# Antibody Fv variants against Arabidopsis At5g54830

The target was the cytochrome b561, DM13 and DOMON domain-containing protein At5g54830 from Arabidopsis thaliana.

Target sequence, possibly a single domain: SSLIGHESEFKMLQHQLRGVFTVVDDCSFRVSRFDMLSGSEVHWWGAMSSDFDNMTNDGFVISDQKLNQTFKNSSFIVRLLGNVTWDKLGVVSVWDLPTASDFGHVLLS

Starting Fv, numbered sequentially along each chain: VH: QVQLQQSGPRLVRPSQTLSLTCAISGDSVSRQMAIWNWIRQSPSRGLEWLGYTYYRSKWYNDYAVSVKSRITVNPDTSRNQFTLQLNSVTPEDTALYYCARGTQHWAFDYWGQGTLVTVSS VL: QSALTQPASVSGSPGQSITISCTGTSSDVGNYNEVSWYQQHPDKAPKVLLYYVSNQPSGVSSRFSGSKSGNTASLTISGLQAEDQADYHCSSYTLSHTLVFGGGTKLTVL

Computed backbone of the complex, before any changes:
């Protein structure tokens, strides 16, 4: 994908979310200096746009790696689910499911 | 206008199951943004959150640690309501029980009228 | 005892301002902004006054304001009126993903 090497900072919205997002290859990204205060059911979330209705109604889980703890200055690789490709994503969010809340996101386009 | 109307028995014997119903008008139990909660109030413990159910493509639940082994909260879409079941009750479960709608910020913006449940022989 | 500490009672005269405190820990009020305040009149269900520390729902008087410093959230009621006499409760989201409430404060308007 032409997105490989894309790097941007998470837009901090809630729960002290910070970090750097880097596309590593066709099926993974890295987060660096990642901070997050834990939430109830937090997922790596994808959608075509950051519009709230789009994220809520048409967004989807993009990785089954768990986000159910507090993170401080953490770095790790996140693997996309097998049916998820970069061309289907305009945004990657850290999303809390019960509150339908965007803790923070990066824009890919 | 959202209204929550509670029903259920006011007296329950120890070791039995407490069951309460919360009927919803002006909203839907399966509405994508809503979170449906049970909260109780007693003089000794004040307000105490018990648990919730919500719908996000499927149904989810979570419960307070203190009651997690004994509690179930179930939606009923056909009747637009949700229920509380609390098993193996003791007199310590005597309280005024409320259902409440939760918001994105964990605020409770609509409450039922309350049901005083006494657990005694 | 409740997870969040509130004074048992406060009092004030009509027209004055009063503040009710709600003290928790870094595991709740200190780090989480999901902090709400409720007014409860006798024999009535609680009614939300503020959420997310300081936000007012539609229909709630601007006389009610909220703030947070460290582990303590505060509800301020300005221009006290007789109908403000009630119990006031705070709540917070916690690190263990539960909701906890303060013990409540009885406000008397003299």
């Amino acid at each position: 994908s032409s997105l490989i090497g894309h790097e941007s900072e998470f837009k901090m919205l809630q729960h002290q979310l910070r970090g750097v997002f880097t596309v590593v290859d066709d099926c993974s990204f890295r987060v660096s200096r990642f901070d997050m205060l834990s939430g109830s059911e937090v997922h790596w979330w994808g959608a075509m746009s950051s519009d709230f209705d789009n994220m809520t109604n048409d967004g989807f889980v993009i990785s089954d790696q768990k986000l159910n703890q507090t993170f401080k200055n953490s770095s790790f690789i996140v693997r996309l689910l097998g049916n998820v490709t970069w061309d289907k994503l305009g945004v990657v969010s850290v999303w809390d499911l019960p509150t339908a809340s965007d803790f923070g996101h990066v824009l890919l386009s | 206008q959202v209204q929550l109307q509670q029903s259920g028995p006011r007296l329950v014997r120890p070791s039995q199951t407490l069951s309460l119903t919360c009927a919803i008008s002006g909203d839907s139990v399966s509405r994508q943004m809503a979170i449906w909660n049970w909260i109780r109030q007693s003089p000794s413990r004040g307000l105490e959150w018990l648990g919730y159910t919500y719908y996000r493509s499927k149904w989810y639940n979570d419960y307070a640690v203190s009651v997690k082994s004994r509690i179930t909260v179930n939606p009923d879409t056909s009747r637009n309501q949700f229920t509380l079941q609390l098993n193996s009750v003791t007199p310590e479960d005597t309280a005024l029980y409320y259902c409440a709608r939760g918001t994105q910020h964990w605020a409770f913006d609509y409450w039922g009228q309350g049901t005083l449940v006494t657990v005694s022989s | 005892q409740s997870a969040l500490t509130q004074p048992a009672s406060v009092s004030g005269s009509p027209g004055q301002s009063i503040t009710i405190s709600c003290t928790g820990t870094s595991s709740d009020v200190g780090n989480y902004n999901e902090v709400s305040w409720y007014q409860q009149h006798p024999d009535k269900a609680p009614k939300v006054l503020l959420y997310y520390v300081s936000n007012q729902p539609s229909g709630v008087s601007s006389r009610f304001s909220g703030s947070k410093s460290g582990n303590t959230a505060s509800l301020t009621i300005s221009g006290l009126q007789a109908e403000d006499q009630a119990d006031y409760h705070c709540s917070s989201y916690t690190l263990s993903h539960t909701l906890v409430f303060g013990g409540g404060t009885k406000l008397t308007v003299l």

Nothing here rests on binding measurements, since every structure and outcome was computed.

## Heavy Ile35 to Asn

The heavy Ile35 to Asn mutant scored far below the starting design, which remained the current lead. In CDR-H1, isoleucine had rested against target Pro98 and Thr99, whereas with asparagine the Fv could not be placed reliably. A polar amide was probably a poor partner for the nonpolar proline ring.

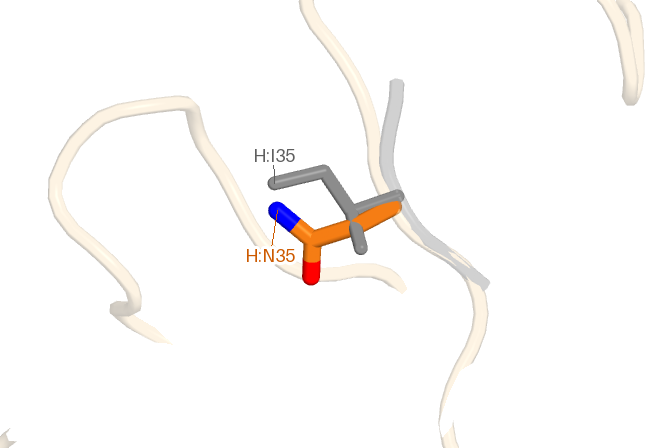
Heavy Ile35 (gray) to Asn (orange), with the old binder overlaid on the new pose and no target residue (blue elsewhere) near enough to draw. Throughout, dashed lines are the polar contacts of just the one model drawn; the text goes by what most predictions agree on, which may be fewer bonds.

## Heavy Arg56 to Thr

Changing heavy Arg56 to Thr sent computed binding far down, and the edit was dropped. This CDR-H2 arginine had hydrogen-bonded to the backbone of target Leu97 and Pro98 while lying against Leu97. The mutant had no dependable binding mode, plausibly because threonine is too short to reach those backbone groups.

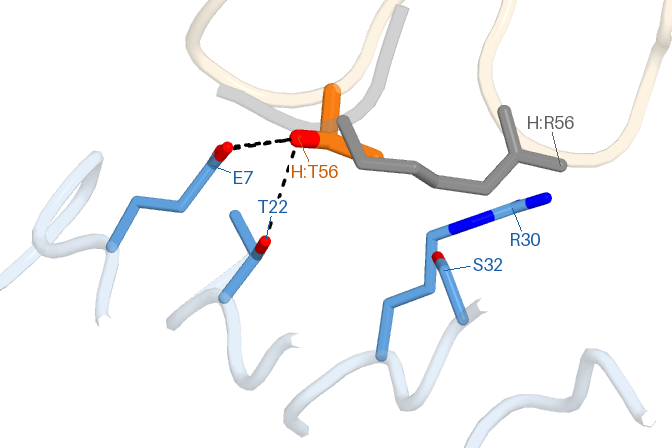
Heavy Arg56 to Thr, with the old binder overlaid on the new pose, beside target Glu7, Thr22, Arg30 and Ser32.

## Heavy Ile35 to Val

Heavy Ile35 to Val gave a far better predicted binder, which became the current lead. Valine kept the contact with target Pro98 and gave up the one with Thr99. The contacts alone did not explain so large a gain. Taken with the asparagine result, it suggested a tight space suited to a small hydrophobic group.

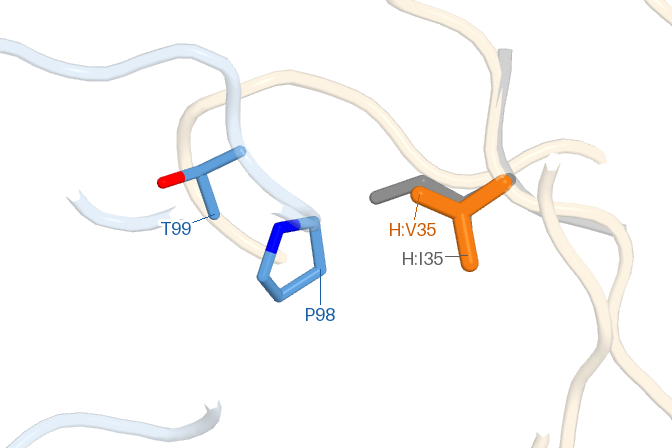
Heavy Ile35 to Val, with target Pro98 and Thr99.

## Heavy Gln32 to Tyr

With heavy Gln32 changed to Tyr, the design scored below the current lead and was set aside. The CDR-H1 glutamine had only grazed target Thr56, while tyrosine lay against Thr56 and Ala100. Heavy Met33 also gained contact with target Ala100, and light His97 with target Asn68. However, heavy Gln104 lost its hydrogen bond to the target Ala100 backbone, which may have outweighed the added packing.

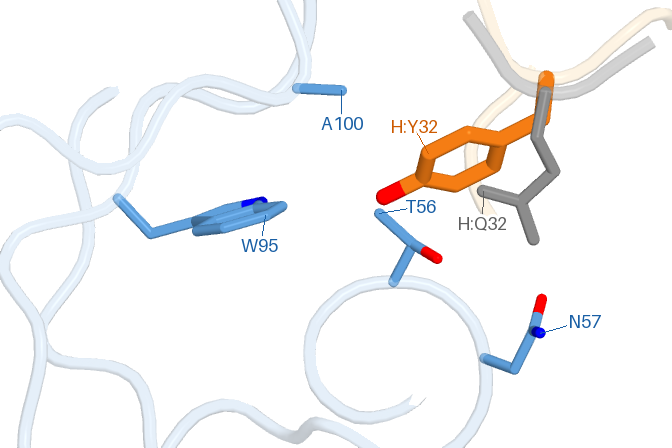
Heavy Gln32 to Tyr, with target Thr56, Asn57, Trp95 and Ala100.

## Heavy Gln32 to Asn

The edit of heavy Gln32 to Asn raised computed binding slightly and was carried forward. A glancing contact with target Thr56 became a hydrogen bond to its backbone. Asparagine carries the same amide on a shorter arm, which apparently positioned it better.

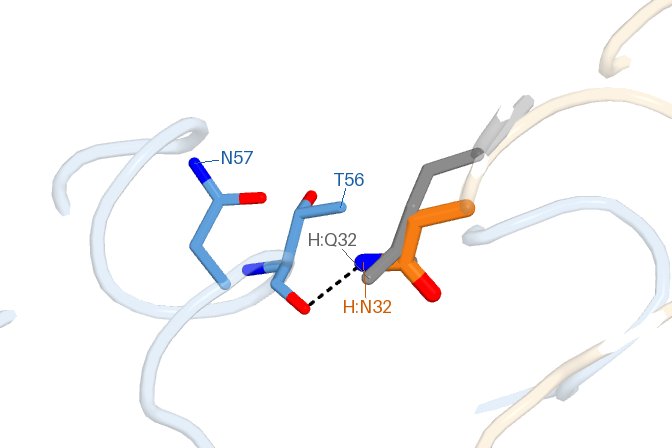
Heavy Gln32 to Asn, with target Thr56 and Asn57.

## Heavy Met33 to Asn

Heavy Met33 to Asn scored about level with the current lead and was not adopted. In CDR-H1, methionine had packed against target Phe52 and Thr56, whereas asparagine merely brushed Phe52 and Ala100. Heavy Gln104 also lost its hydrogen bond to the target Thr99 backbone. Neither that bond nor the methionine packing seemed to bring much net benefit.

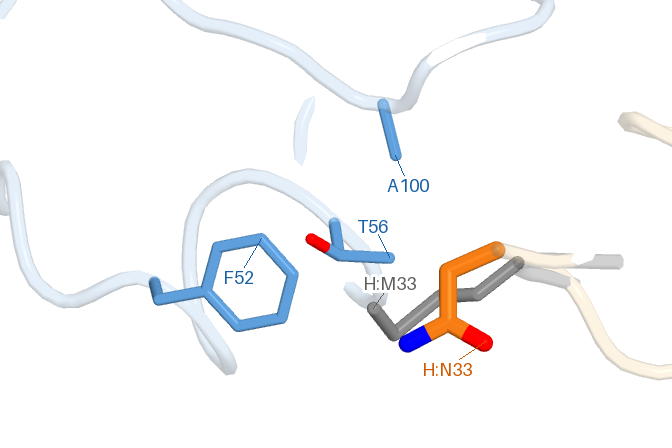
Heavy Met33 to Asn, with target Phe52, Thr56 and Ala100.

## Heavy Trp106 to Thr

Changing heavy Trp106 to Thr produced a far poorer predicted binder, so the current lead stood. The CDR-H3 indole had covered target Pro98 and Thr99, and without it the modelled complex was uncertain. Threonine presumably offered too little surface to replace the rings.

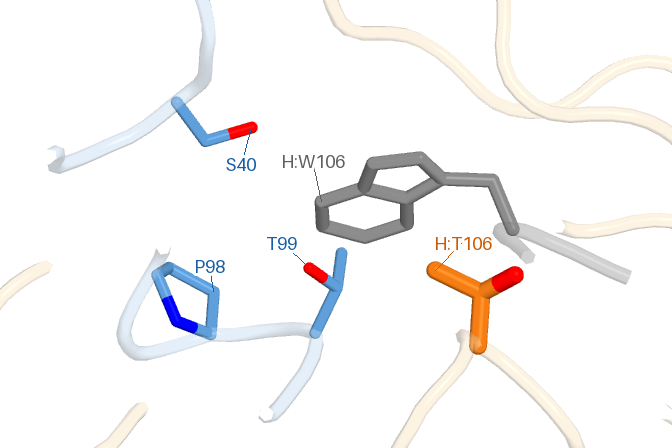
Heavy Trp106 to Thr, with target Ser40, Pro98 and Thr99.

## Heavy Trp106 to Phe

The heavy Trp106 to Phe mutant scored far below the current lead and was discarded. Although still aromatic at the position that had faced target Pro98 and Thr99, it yielded no trustworthy arrangement on the target. The two substitutions together implied a need for the size or shape of the full indole.

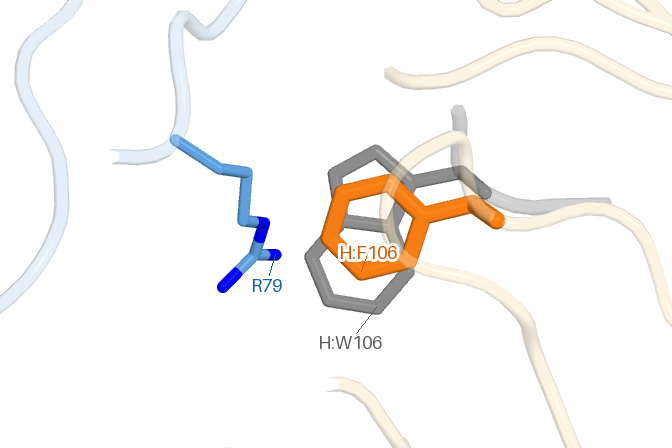
Heavy Trp106 to Phe, with the old binder overlaid on the new pose, beside target Arg79.

## Light Tyr93 to Phe

When light Tyr93 was changed to Phe, computed binding went down sharply, and tyrosine was retained. This CDR-L3 residue had touched target Gly39 and hydrogen-bonded to both the backbone and side chain of Ser40. The mutant could not be positioned with confidence. Because phenylalanine lacks only the hydroxyl, those bonds were probably an important anchor.

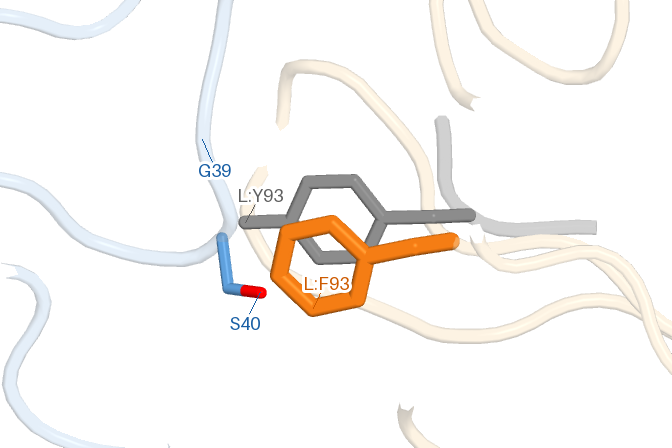
Light Tyr93 to Phe, with the old binder overlaid on the new pose, beside target Gly39 and Ser40.

## Heavy Arg56 to Trp

Heavy Arg56 to Trp made a much poorer predicted binder and was not kept. As with threonine, no reliable complex emerged once the arginine bonds to target Leu97 and Pro98 were removed. Bulk appeared to be no substitute for a long, flexible hydrogen-bond donor able to reach backbone carbonyls.

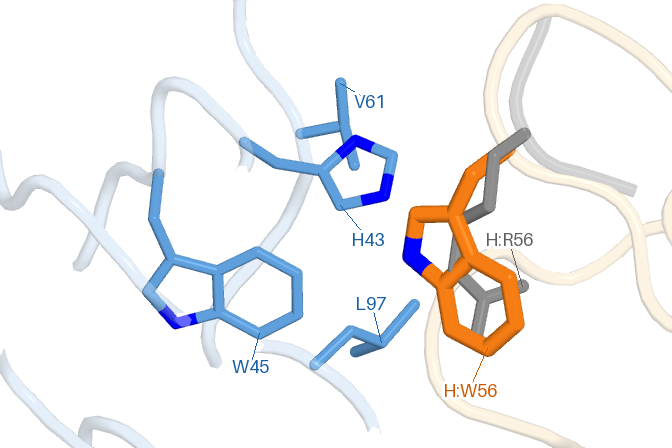
Heavy Arg56 to Trp, with the old binder overlaid on the new pose, beside target His43, Trp45, Val61 and Leu97.

## Heavy Met33 to Thr

The heavy Met33 to Thr mutant scored above the current lead and replaced it. Threonine stayed against target Phe52 but let go of Thr56, and heavy Gln104 lost its bond to the target Thr99 backbone. No new contact accounted for the gain. Possibly the compact side chain met Phe52 more closely than asparagine had, with less flexibility to lose than methionine.

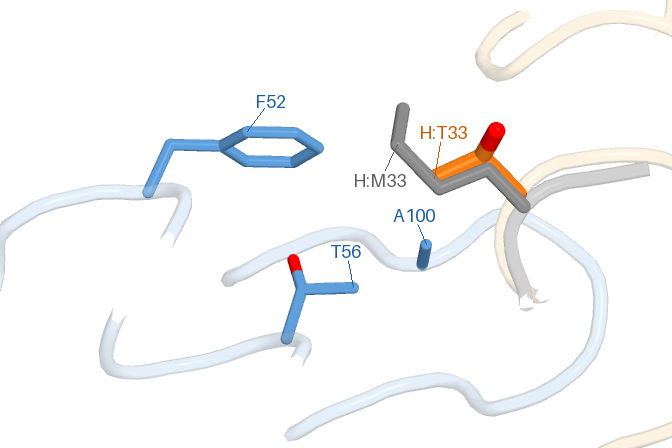
Heavy Met33 to Thr, with target Phe52, Thr56 and Ala100.

## Light Tyr32 to His

Changing light Tyr32 to His drove computed binding far down, leaving the current lead in place. The CDR-L1 tyrosine had nestled against target His15 and Leu37 and hydrogen-bonded to the Ser38 backbone and side chain. Histidine only skimmed His15, probably lacking the reach for Ser38. Light Leu95 gained contact with target Leu37, but light Asn31, heavy Thr33 and heavy Arg56 lost packing against target Leu37, Phe52 and Pro98, respectively.

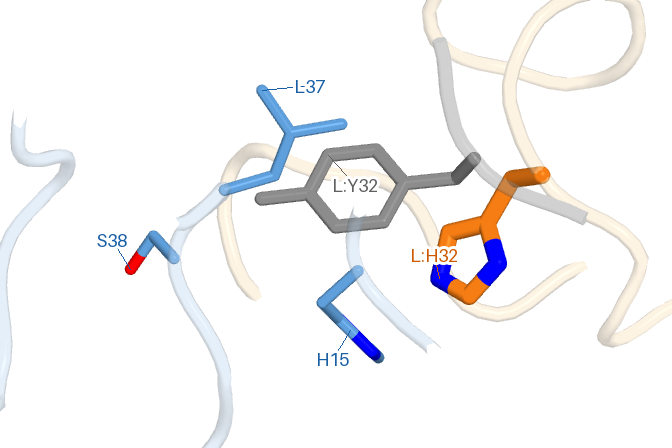
Light Tyr32 to His, with target His15, Leu37 and Ser38.

## Heavy Gln104 to Asn

Heavy Gln104 to Asn scored below the current lead and was left out. In CDR-H3, glutamine had contacted target Phe52 and Thr99, hydrogen-bonded to the Ala100 backbone, and bonded to Ser101 through its own backbone. Asparagine kept only faint contact with Thr99 and Ser101. The shortening that had helped slightly at heavy position 32 seemed here to put the amide out of reach.

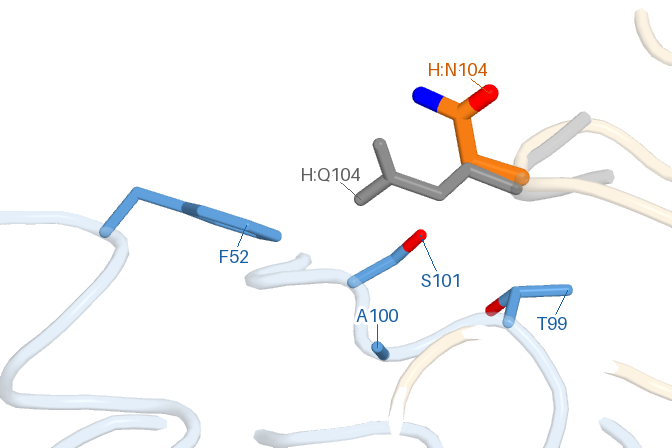
Heavy Gln104 to Asn, with target Phe52, Thr99, Ala100 and Ser101.

## Light Tyr32 to Leu

The light Tyr32 to Leu mutant was a far poorer predicted binder and was rejected. Leucine made no lasting contact where tyrosine had engaged target His15, Leu37 and Ser38. Heavy Asn32 gained a hydrogen bond to the target Thr56 backbone, and heavy Trp106 gained packing and a hydrogen bond with target Ser40. Meanwhile, heavy Thr33, Tyr54 and Tyr60 lost packing against target Phe52, Leu97 and Glu41, respectively. As with histidine, these distant changes suggested that tyrosine helped orient the whole Fv.

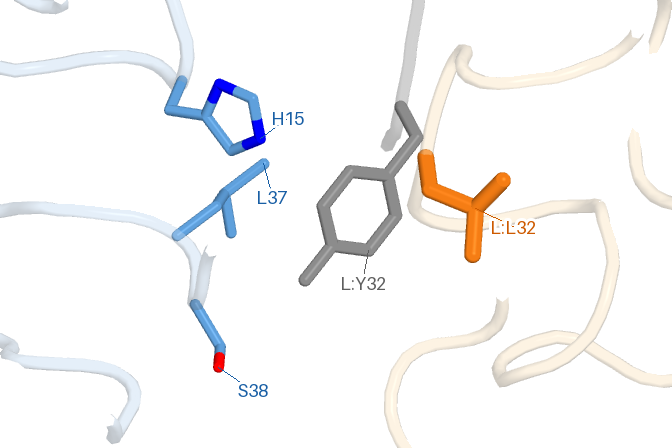
Light Tyr32 to Leu, with target His15, Leu37 and Ser38.

## Final design and predicted preferences

The best design combined heavy Ile35 to Val, heavy Gln32 to Asn and heavy Met33 to Thr. It scored far above the start and had a confidently modelled interface.

Final Fv: VH: QVQLQQSGPRLVRPSQTLSLTCAISGDSVSRNTAVWNWIRQSPSRGLEWLGYTYYRSKWYNDYAVSVKSRITVNPDTSRNQFTLQLNSVTPEDTALYYCARGTQHWAFDYWGQGTLVTVSS VL: QSALTQPASVSGSPGQSITISCTGTSSDVGNYNEVSWYQQHPDKAPKVLLYYVSNQPSGVSSRFSGSKSGNTASLTISGLQAEDQADYHCSSYTLSHTLVFGGGTKLTVL

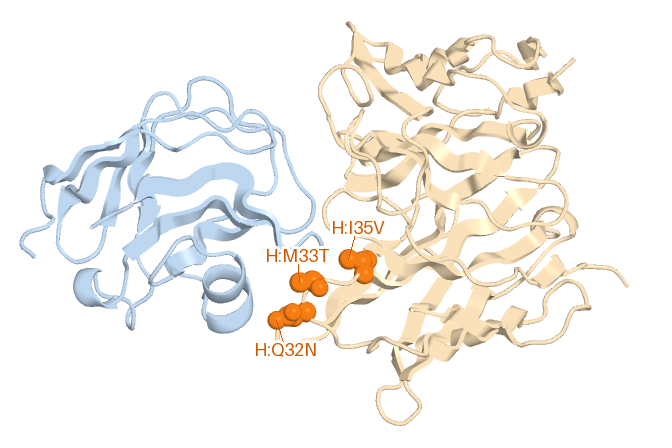
The final complex, with the target pale blue, the binder pale orange and side chains differing from the start as orange spheres.

Along target Leu97 to Ser101, the predictions favored heavy Arg56 and Gln104 as long donors to the backbone, with the broad heavy Trp106 and small, hydrophobic heavy Val35 against target Pro98. At target Ser38 and Ser40, they favored the hydroxyl-bearing rings of light Tyr32 and Tyr93. Heavy Tyr54 and Tyr60 and light Asn31, Glu34 and His97 also made contacts but were never varied.

Heavy positions 32 and 33 were more tolerant and did best with compact residues: asparagine, which bonded to target Asn57 in the final model, and threonine against target Phe52. The predictions argued against a polar amide at heavy 35, a bulky ring at heavy 32, a shorter amide at heavy 104, and every tested replacement of heavy Arg56, heavy Trp106, light Tyr32 or light Tyr93.